The starting design is a nanobody against a coenzyme Q-binding COQ10 START domain protein from Micromonosporaceae.

Target: MRTIQVAARTTLSADAAFDRIKRLEDEWTLPFRGGSIHWRQRSEQAPTERRVSFTQTTGDFRSLSGAWRAMPTSEGCEVLVDLTYDVGVPIYDRILDPLIERVLARAVRTTVAGF

Starting nanobody, numbered sequentially: QVQLVESGGGLVQAGDSLRLSCAASGRISDDFVFGWFRQAPGKERERVASIHWGSGSTDYADSVKGRFTISRDNAKRTLYLQMNTLKPEDTAVYYCAAAHFGPFKYWGQGTQVTVSS

Modelled complex:
Amino acid sequence: MRTIQVAARTTLSADAAFDRIKRLEDEWTLPFRGGSIHWRQRSEQAPTERRVSFTQTTGDFRSLSGAWRAMPTSEGCEVLVDLTYDVGVPIYDRILDPLIERVLARAVRTTVAGF
Amino acid sequence: QVQLVESGGGLVQAGDSLRLSCAASGRISDDFVFGWFRQAPGKERERVASIHWGSGSTDYADSVKGRFTISRDNAKRTLYLQMNTLKPEDTAVYYCAAAHFGPFKYWGQGTQVTVSS
């Protein structure tokens, strides 16, 4: 079980960033070591906090959950994503965790860059 | 931006084969993942198969393993789904989709596959 936090900045307002976050598709993939990791997630919105939480419903993780938040800054918005996941293969956890963390972080930053 | 156009759907009988195609245009890189999804009336959309554009590595839903084959032609920028031994349960609208590190953002309009018993 690991918890990571990824931050990315955008020039969008916090309200505009939140609108993009709540419209994200529920089907996800990460290219990984010449293959891919897939999951489908369910999301729940908390608009007053500009927050969208999500949980894997089907996919390659034993468990995956997290939340997006959009927080105003002087230059636009900071998008923060908390992720908690379990790969479910204990013998490989030390080897896989740094690699999976990097691809998850890249996926968040790439998504925000596409806003 | 990526645009996707499916073709090859139709009406077939149980046991028949059918091949779907998906023409991709726009900017595609080696770390894209392409997939075929399907949605039957009243059901949630489900992933059928996926392929990593660069490596050609594939993954399949259990319900289609051994019957369906996903492939791609990098030069023609085309994705294929070979569907063998079709069953009435395979009846659905089939969608081509693409993702670049994260959500499947790009979707085709879909092609209907109908398998009669």

CDR3 runs along a target strand, with G102 and F104 making backbone hydrogen bonds to the target's T29 and E27, while F101 reaches a neighboring helix. CDR2 contacts the target's G34 and H38, and the binder's D31, E44 and R45 form salt bridges with target R106, R40 and E25, respectively. All structures and binding effects here are computed, not measured.

## Candidate 1

Incorporating S50L in CDR2 with G102E and P103L in CDR3 is predicted to reduce affinity sharply. Leucine cannot keep S50's hydrogen bond to target H38, and the other mutations alter the stretch lying against target W28 and T29. No reliable pose emerges, and the three effects cannot be separated.

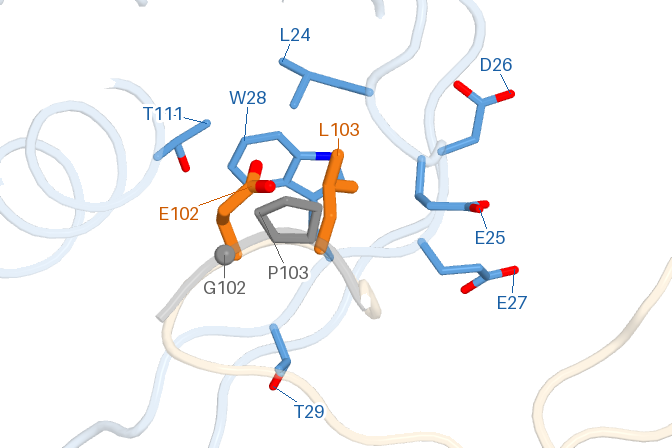
G102E and P103L overlaid on the earlier pose near target E27, W28 and T29, with old side chains gray, new ones orange and target residues blue. The close-ups each come from a single predicted structure, whose polar contacts are dashed; some don't hold up in repeat predictions, and the text doesn't count them.

## Candidate 2

Binding-wise, the A99Q variant is predicted to be badly impaired. This CDR3 alanine only grazes target T29, yet with glutamine the model cannot place the binder confidently. There may be little room for a longer side chain.

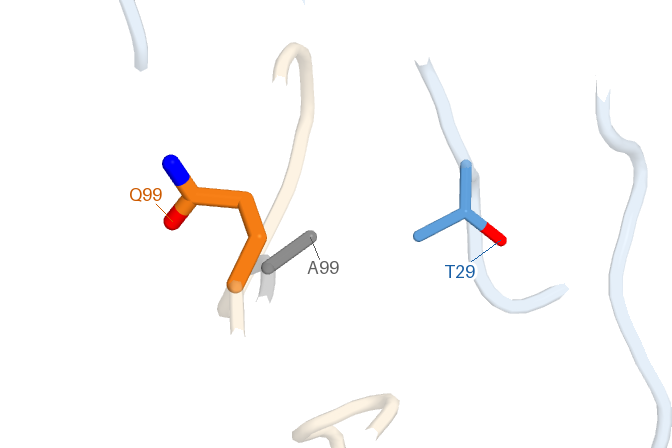
A99Q beside target T29.

## Candidate 3

The binder bearing G102L falls far below the best design so far in predicted binding. The CDR3 backbone bond to target T29 gives way to an uncertain pose. Glycine may allow a close approach or backbone shape that leucine cannot.

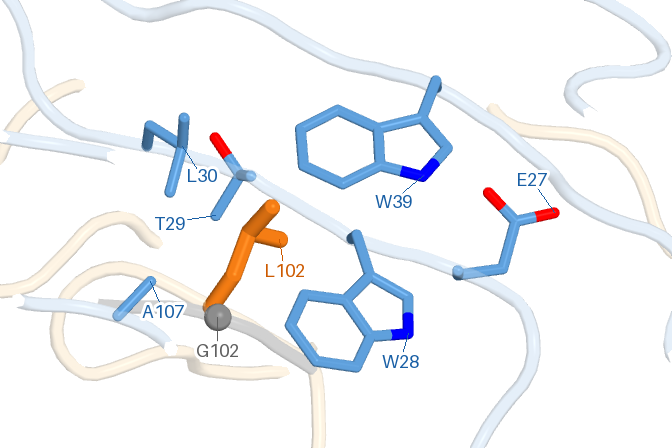
G102L overlaid on the earlier pose near target W28, T29 and L30.

## Candidate 4

With S55R in CDR2 plus P103K and K105R in CDR3, the modelled hold is much looser. Originally S55 hydrogen-bonds to target G34's backbone, P103 rests on target W28, and K105 skims target G114. The variant has no dependable pose, so the responsible mutation is unclear.

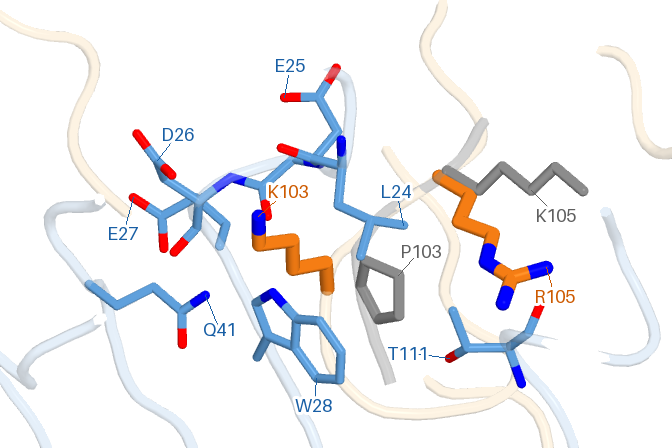
P103K and K105R overlaid on the earlier pose near target E25, E27 and W28.

## Candidate 5

Incorporating S57A and P103R is expected to cut affinity heavily. S57 in CDR2 only brushes target G34 and G35, whereas P103 sits against target W28. No convincing pose remains. Losing proline's rigid ring is a plausible cause, though not isolated here.

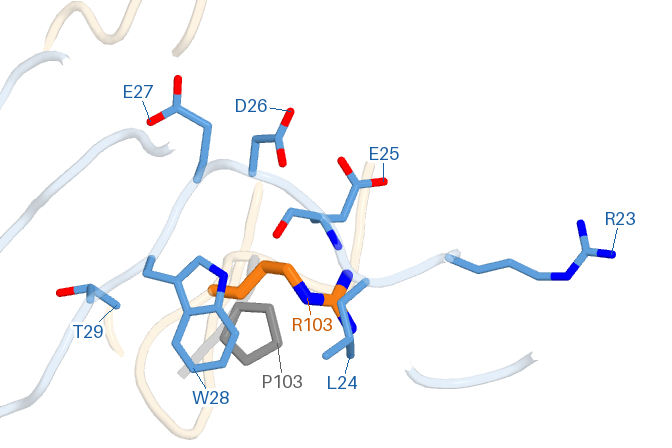
P103R overlaid on the earlier pose near target E25, E27 and W28.

## Candidate 6

In predicted binding, the H52N variant is improved, and it becomes the best design so far. This CDR2 histidine lightly touches target P31, G34 and G35, and asparagine adds only a faint contact with target S36. A smaller polar group may suit this turn, but the contacts hardly explain the gain.

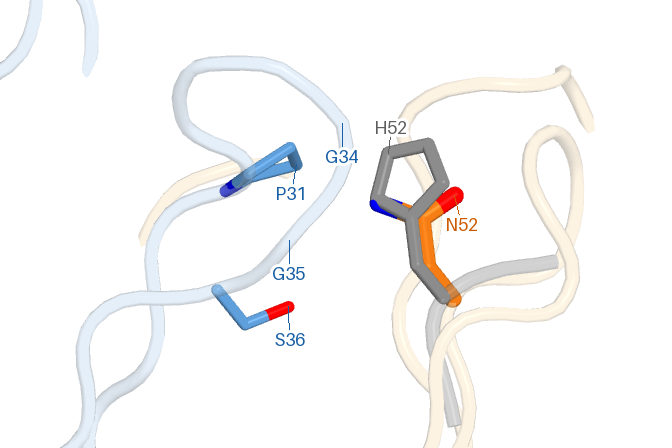
H52N among target P31, G34, G35 and S36.

## Candidate 7

The binder bearing P103L is predicted to trail the best design so far by a wide margin. This mutation alone leaves the pose uncertain. Leucine is also hydrophobic, so proline probably offers more than a greasy contact with target W28, perhaps holding CDR3 in shape.

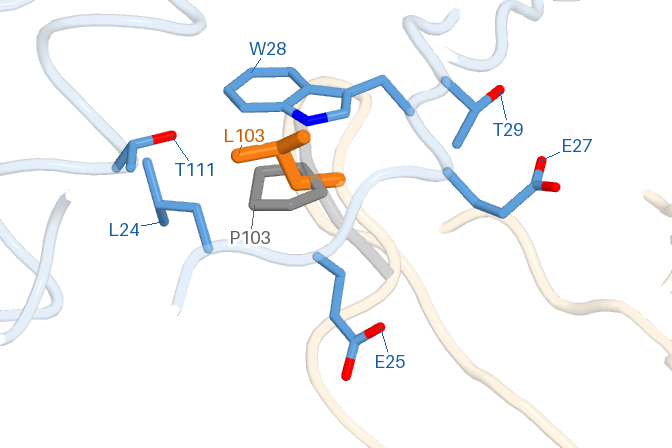
P103L overlaid on the earlier pose near target E27, W28 and T29.

## Candidate 8

Combining S55N, G102Y and F104Y gives a much looser predicted grip. The original residues hydrogen-bond to the backbone of target G34, T29 and E27, respectively, and no trustworthy pose survives their replacement. Given G102L, tyrosine at 102 is a suspect, but the others may contribute.

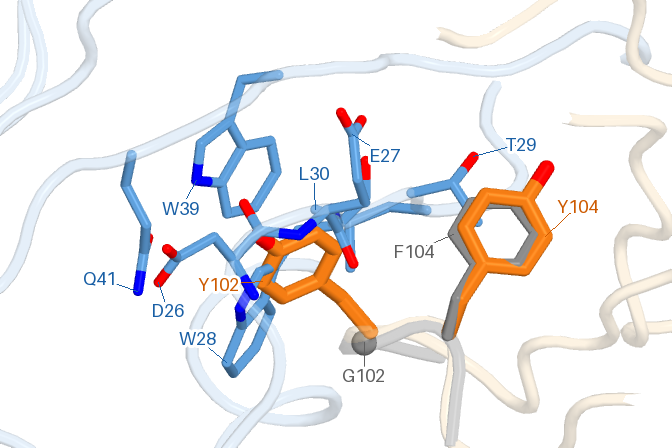
G102Y and F104Y overlaid on the earlier pose near target E27, W28 and T29.

## Candidate 9

Incorporating N52T, F101Y and G102H should lower affinity greatly, according to the model. N52 sits lightly on the target's G34 turn, while F101 nestles among target L30, P31, V103, R106 and A107. The new pose is unreliable, and losing G102 again obscures what the other mutations do.

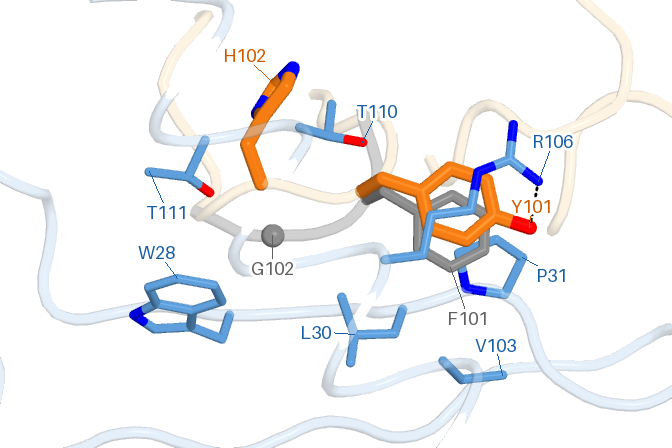
F101Y and G102H near target W28, P31, R106 and T110.

## Candidate 10

For binding, the F104A variant is predicted to be severely impaired. This CDR3 phenylalanine lies across target E27, W28 and T29, and alanine yields no confident placement. Alanine could still make the backbone bond to target E27, so the ring itself probably matters.

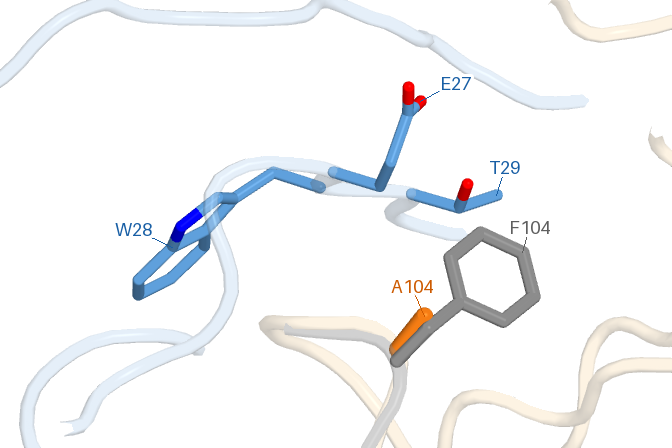
F104A beside target E27, W28 and T29.

## Candidate 11

The binder bearing G102S performs far worse in the model than the best design so far. Serine merely brushes target W28, T29 and T111, and the backbone bond to T29 is gone. Even a small side chain seems to disrupt strand pairing.

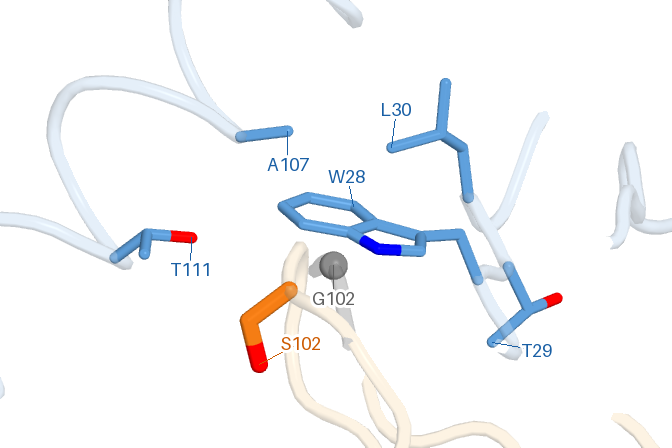
G102S near target W28, T29 and T111.

## Candidate 12

With H100Y and F101R in CDR3, the predicted hold is tighter, making this the best design so far. Y100 packs against target T110, which histidine only grazed. R101 gives up phenylalanine's hydrophobic contacts and lies along target R106 and T110, despite the like charge of R106. The binder's V33 also loses contact with target P31. Better coverage of the helix at T110 may outweigh these costs, but neither mutation is tested alone.

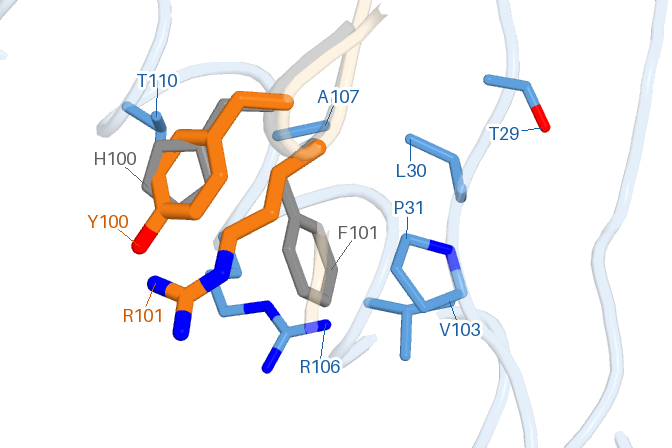
H100Y and F101R near target P31, R106 and T110.

## Candidate 13

Incorporating D31E in CDR1 and S55R in CDR2 is predicted to reduce affinity. E31 keeps the salt bridge to target R106 but loses packing on target P31. R55 still touches target G34, though the hydrogen bond there passes to the binder's S57. N52 also loses a bond it has by now formed to target G35's backbone. The longer side chains may unsettle these close contacts.

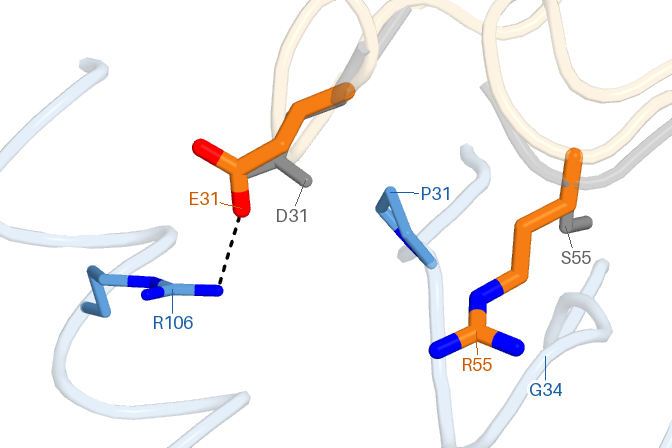
D31E and S55R near target P31, G34 and R106.

## Candidate 14

Modelled binding of the S50L, S55W and D59K variant is improved, making it the best design so far. In CDR2, L50 trades a hydrogen bond to target H38 for packing, and W55 leaves target G34 to cover P31, F32 and R33. Whereas D59 only grazed target H38, K59 bonds to target S36's backbone and forms a salt bridge with target D60.

Elsewhere, the binder's V33 regains target P31 as D31 loses it, and R45 switches its salt bridge from target E25 to E27, nearing positively charged R40. Added packing and charge pairing plausibly help, though no mutation can be credited individually. S50L, also present in candidate 1, is evidently tolerated here.

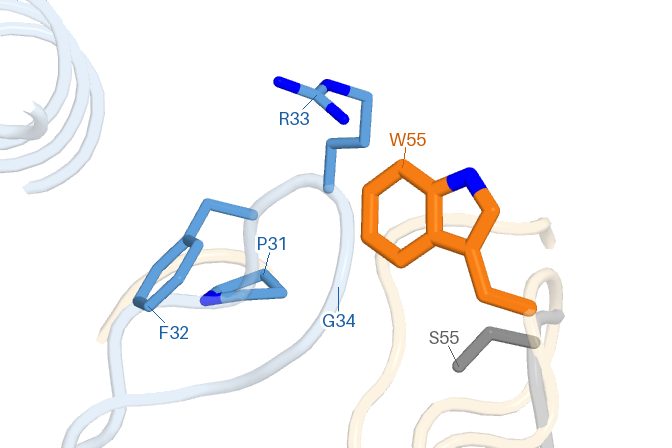
S55W near target P31, F32, R33 and G34.

## Candidate 15

The binder bearing D31H and N52D is predicted to fall well short of the best design so far. H31 loses the salt bridge to target R106, D52 loses the hydrogen bond to target G35, and W55 slips off target F32. Chemically this is reasonable, since histidine lacks the negative charge and aspartate lacks asparagine's hydrogen-bond donor.

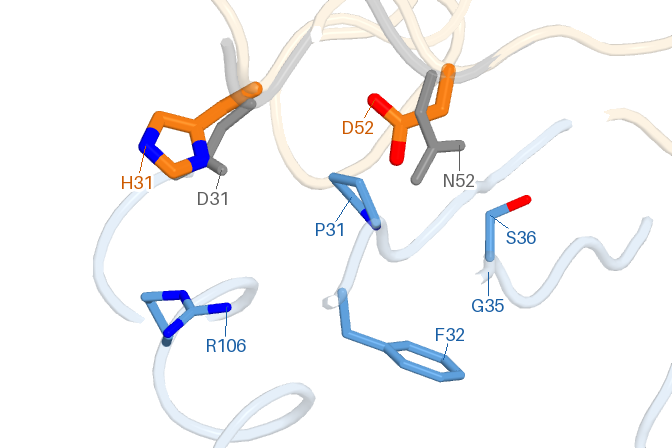
D31H and N52D near target P31, G35 and R106.

## Candidate 16

Together, V33T, L50F and P103R make the computed hold much looser. They put a hydroxyl where CDR1 packs against target T29 and P31, add bulk by target H38, and remove the proline on target W28. The pose becomes uncertain, and judging by P103L, the proline's loss could suffice.

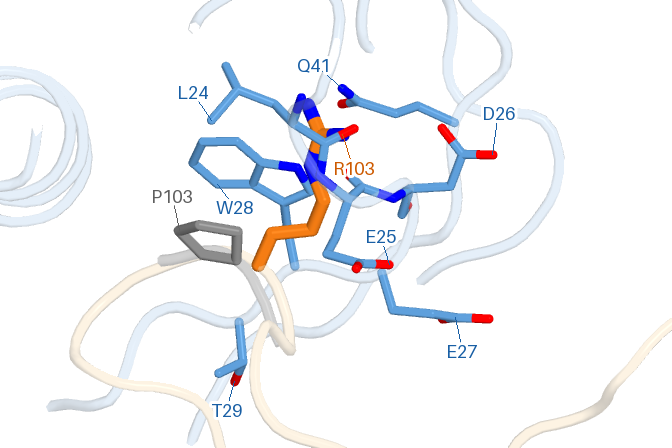
P103R overlaid on the earlier pose near target E25, E27 and W28.

## Candidate 17

Incorporating N52D, R101K and P103Q is expected to weaken affinity drastically. These mutations remove the donor to target G35, shorten the side chain along target R106 and T110, and replace the proline against target W28. With no credible pose, lysine's own effect is unknown.

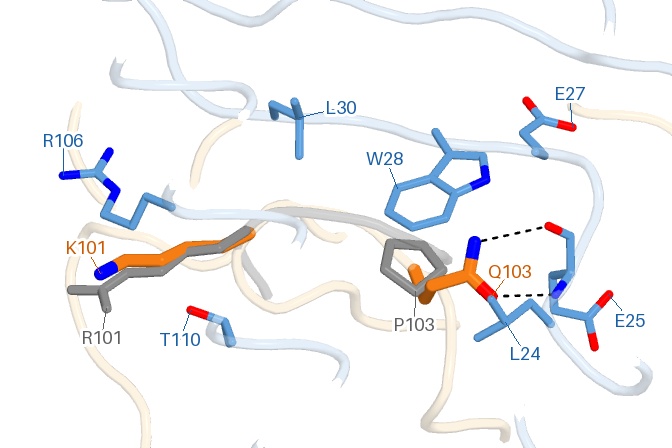
R101K and P103Q near target W28, R106 and T110.

## What the predictions favor

The best design overall is candidate 14, carrying S50L, H52N, S55W, D59K, H100Y and F101R. It has a confidently modelled interface and far better predicted binding than the start.

Final sequence: QVQLVESGGGLVQAGDSLRLSCAASGRISDDFVFGWFRQAPGKERERVALINWGWGSTKYADSVKGRFTISRDNAKRTLYLQMNTLKPEDTAVYYCAAAYRGPFKYWGQGTQVTVSS

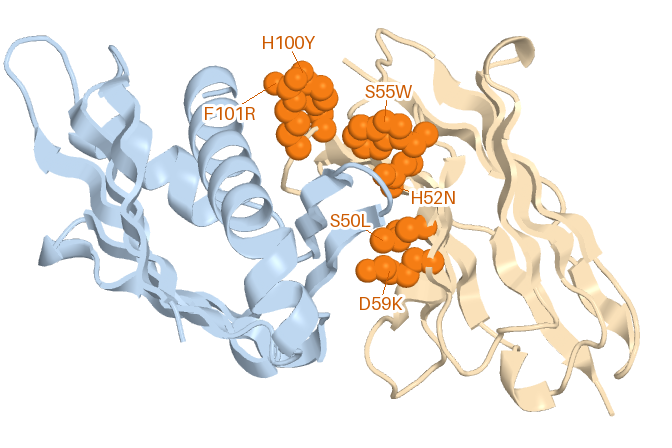
The final complex, with the target pale blue, the binder pale orange and side chains that differ from the start as orange spheres.

The predictions favor a CDR3 that pairs with the target's E27 to T29 strand through glycine at 102, proline at 103 and phenylalanine's ring at 104. Every candidate replacing one of these fares far worse, as does glutamine in place of the small A99.

Around that core, they favor binder D31 opposite target R106, a neutral donor such as N52 by target G35, and Y100 with R101 over target T110. In CDR2, the favored combination is hydrophobic L50 on target H38, aromatic W55 over target P31 to R33, and positive K59 near target D60. Avoid crowding the strand pairing or giving up the polar contacts at binder positions 31 and 52.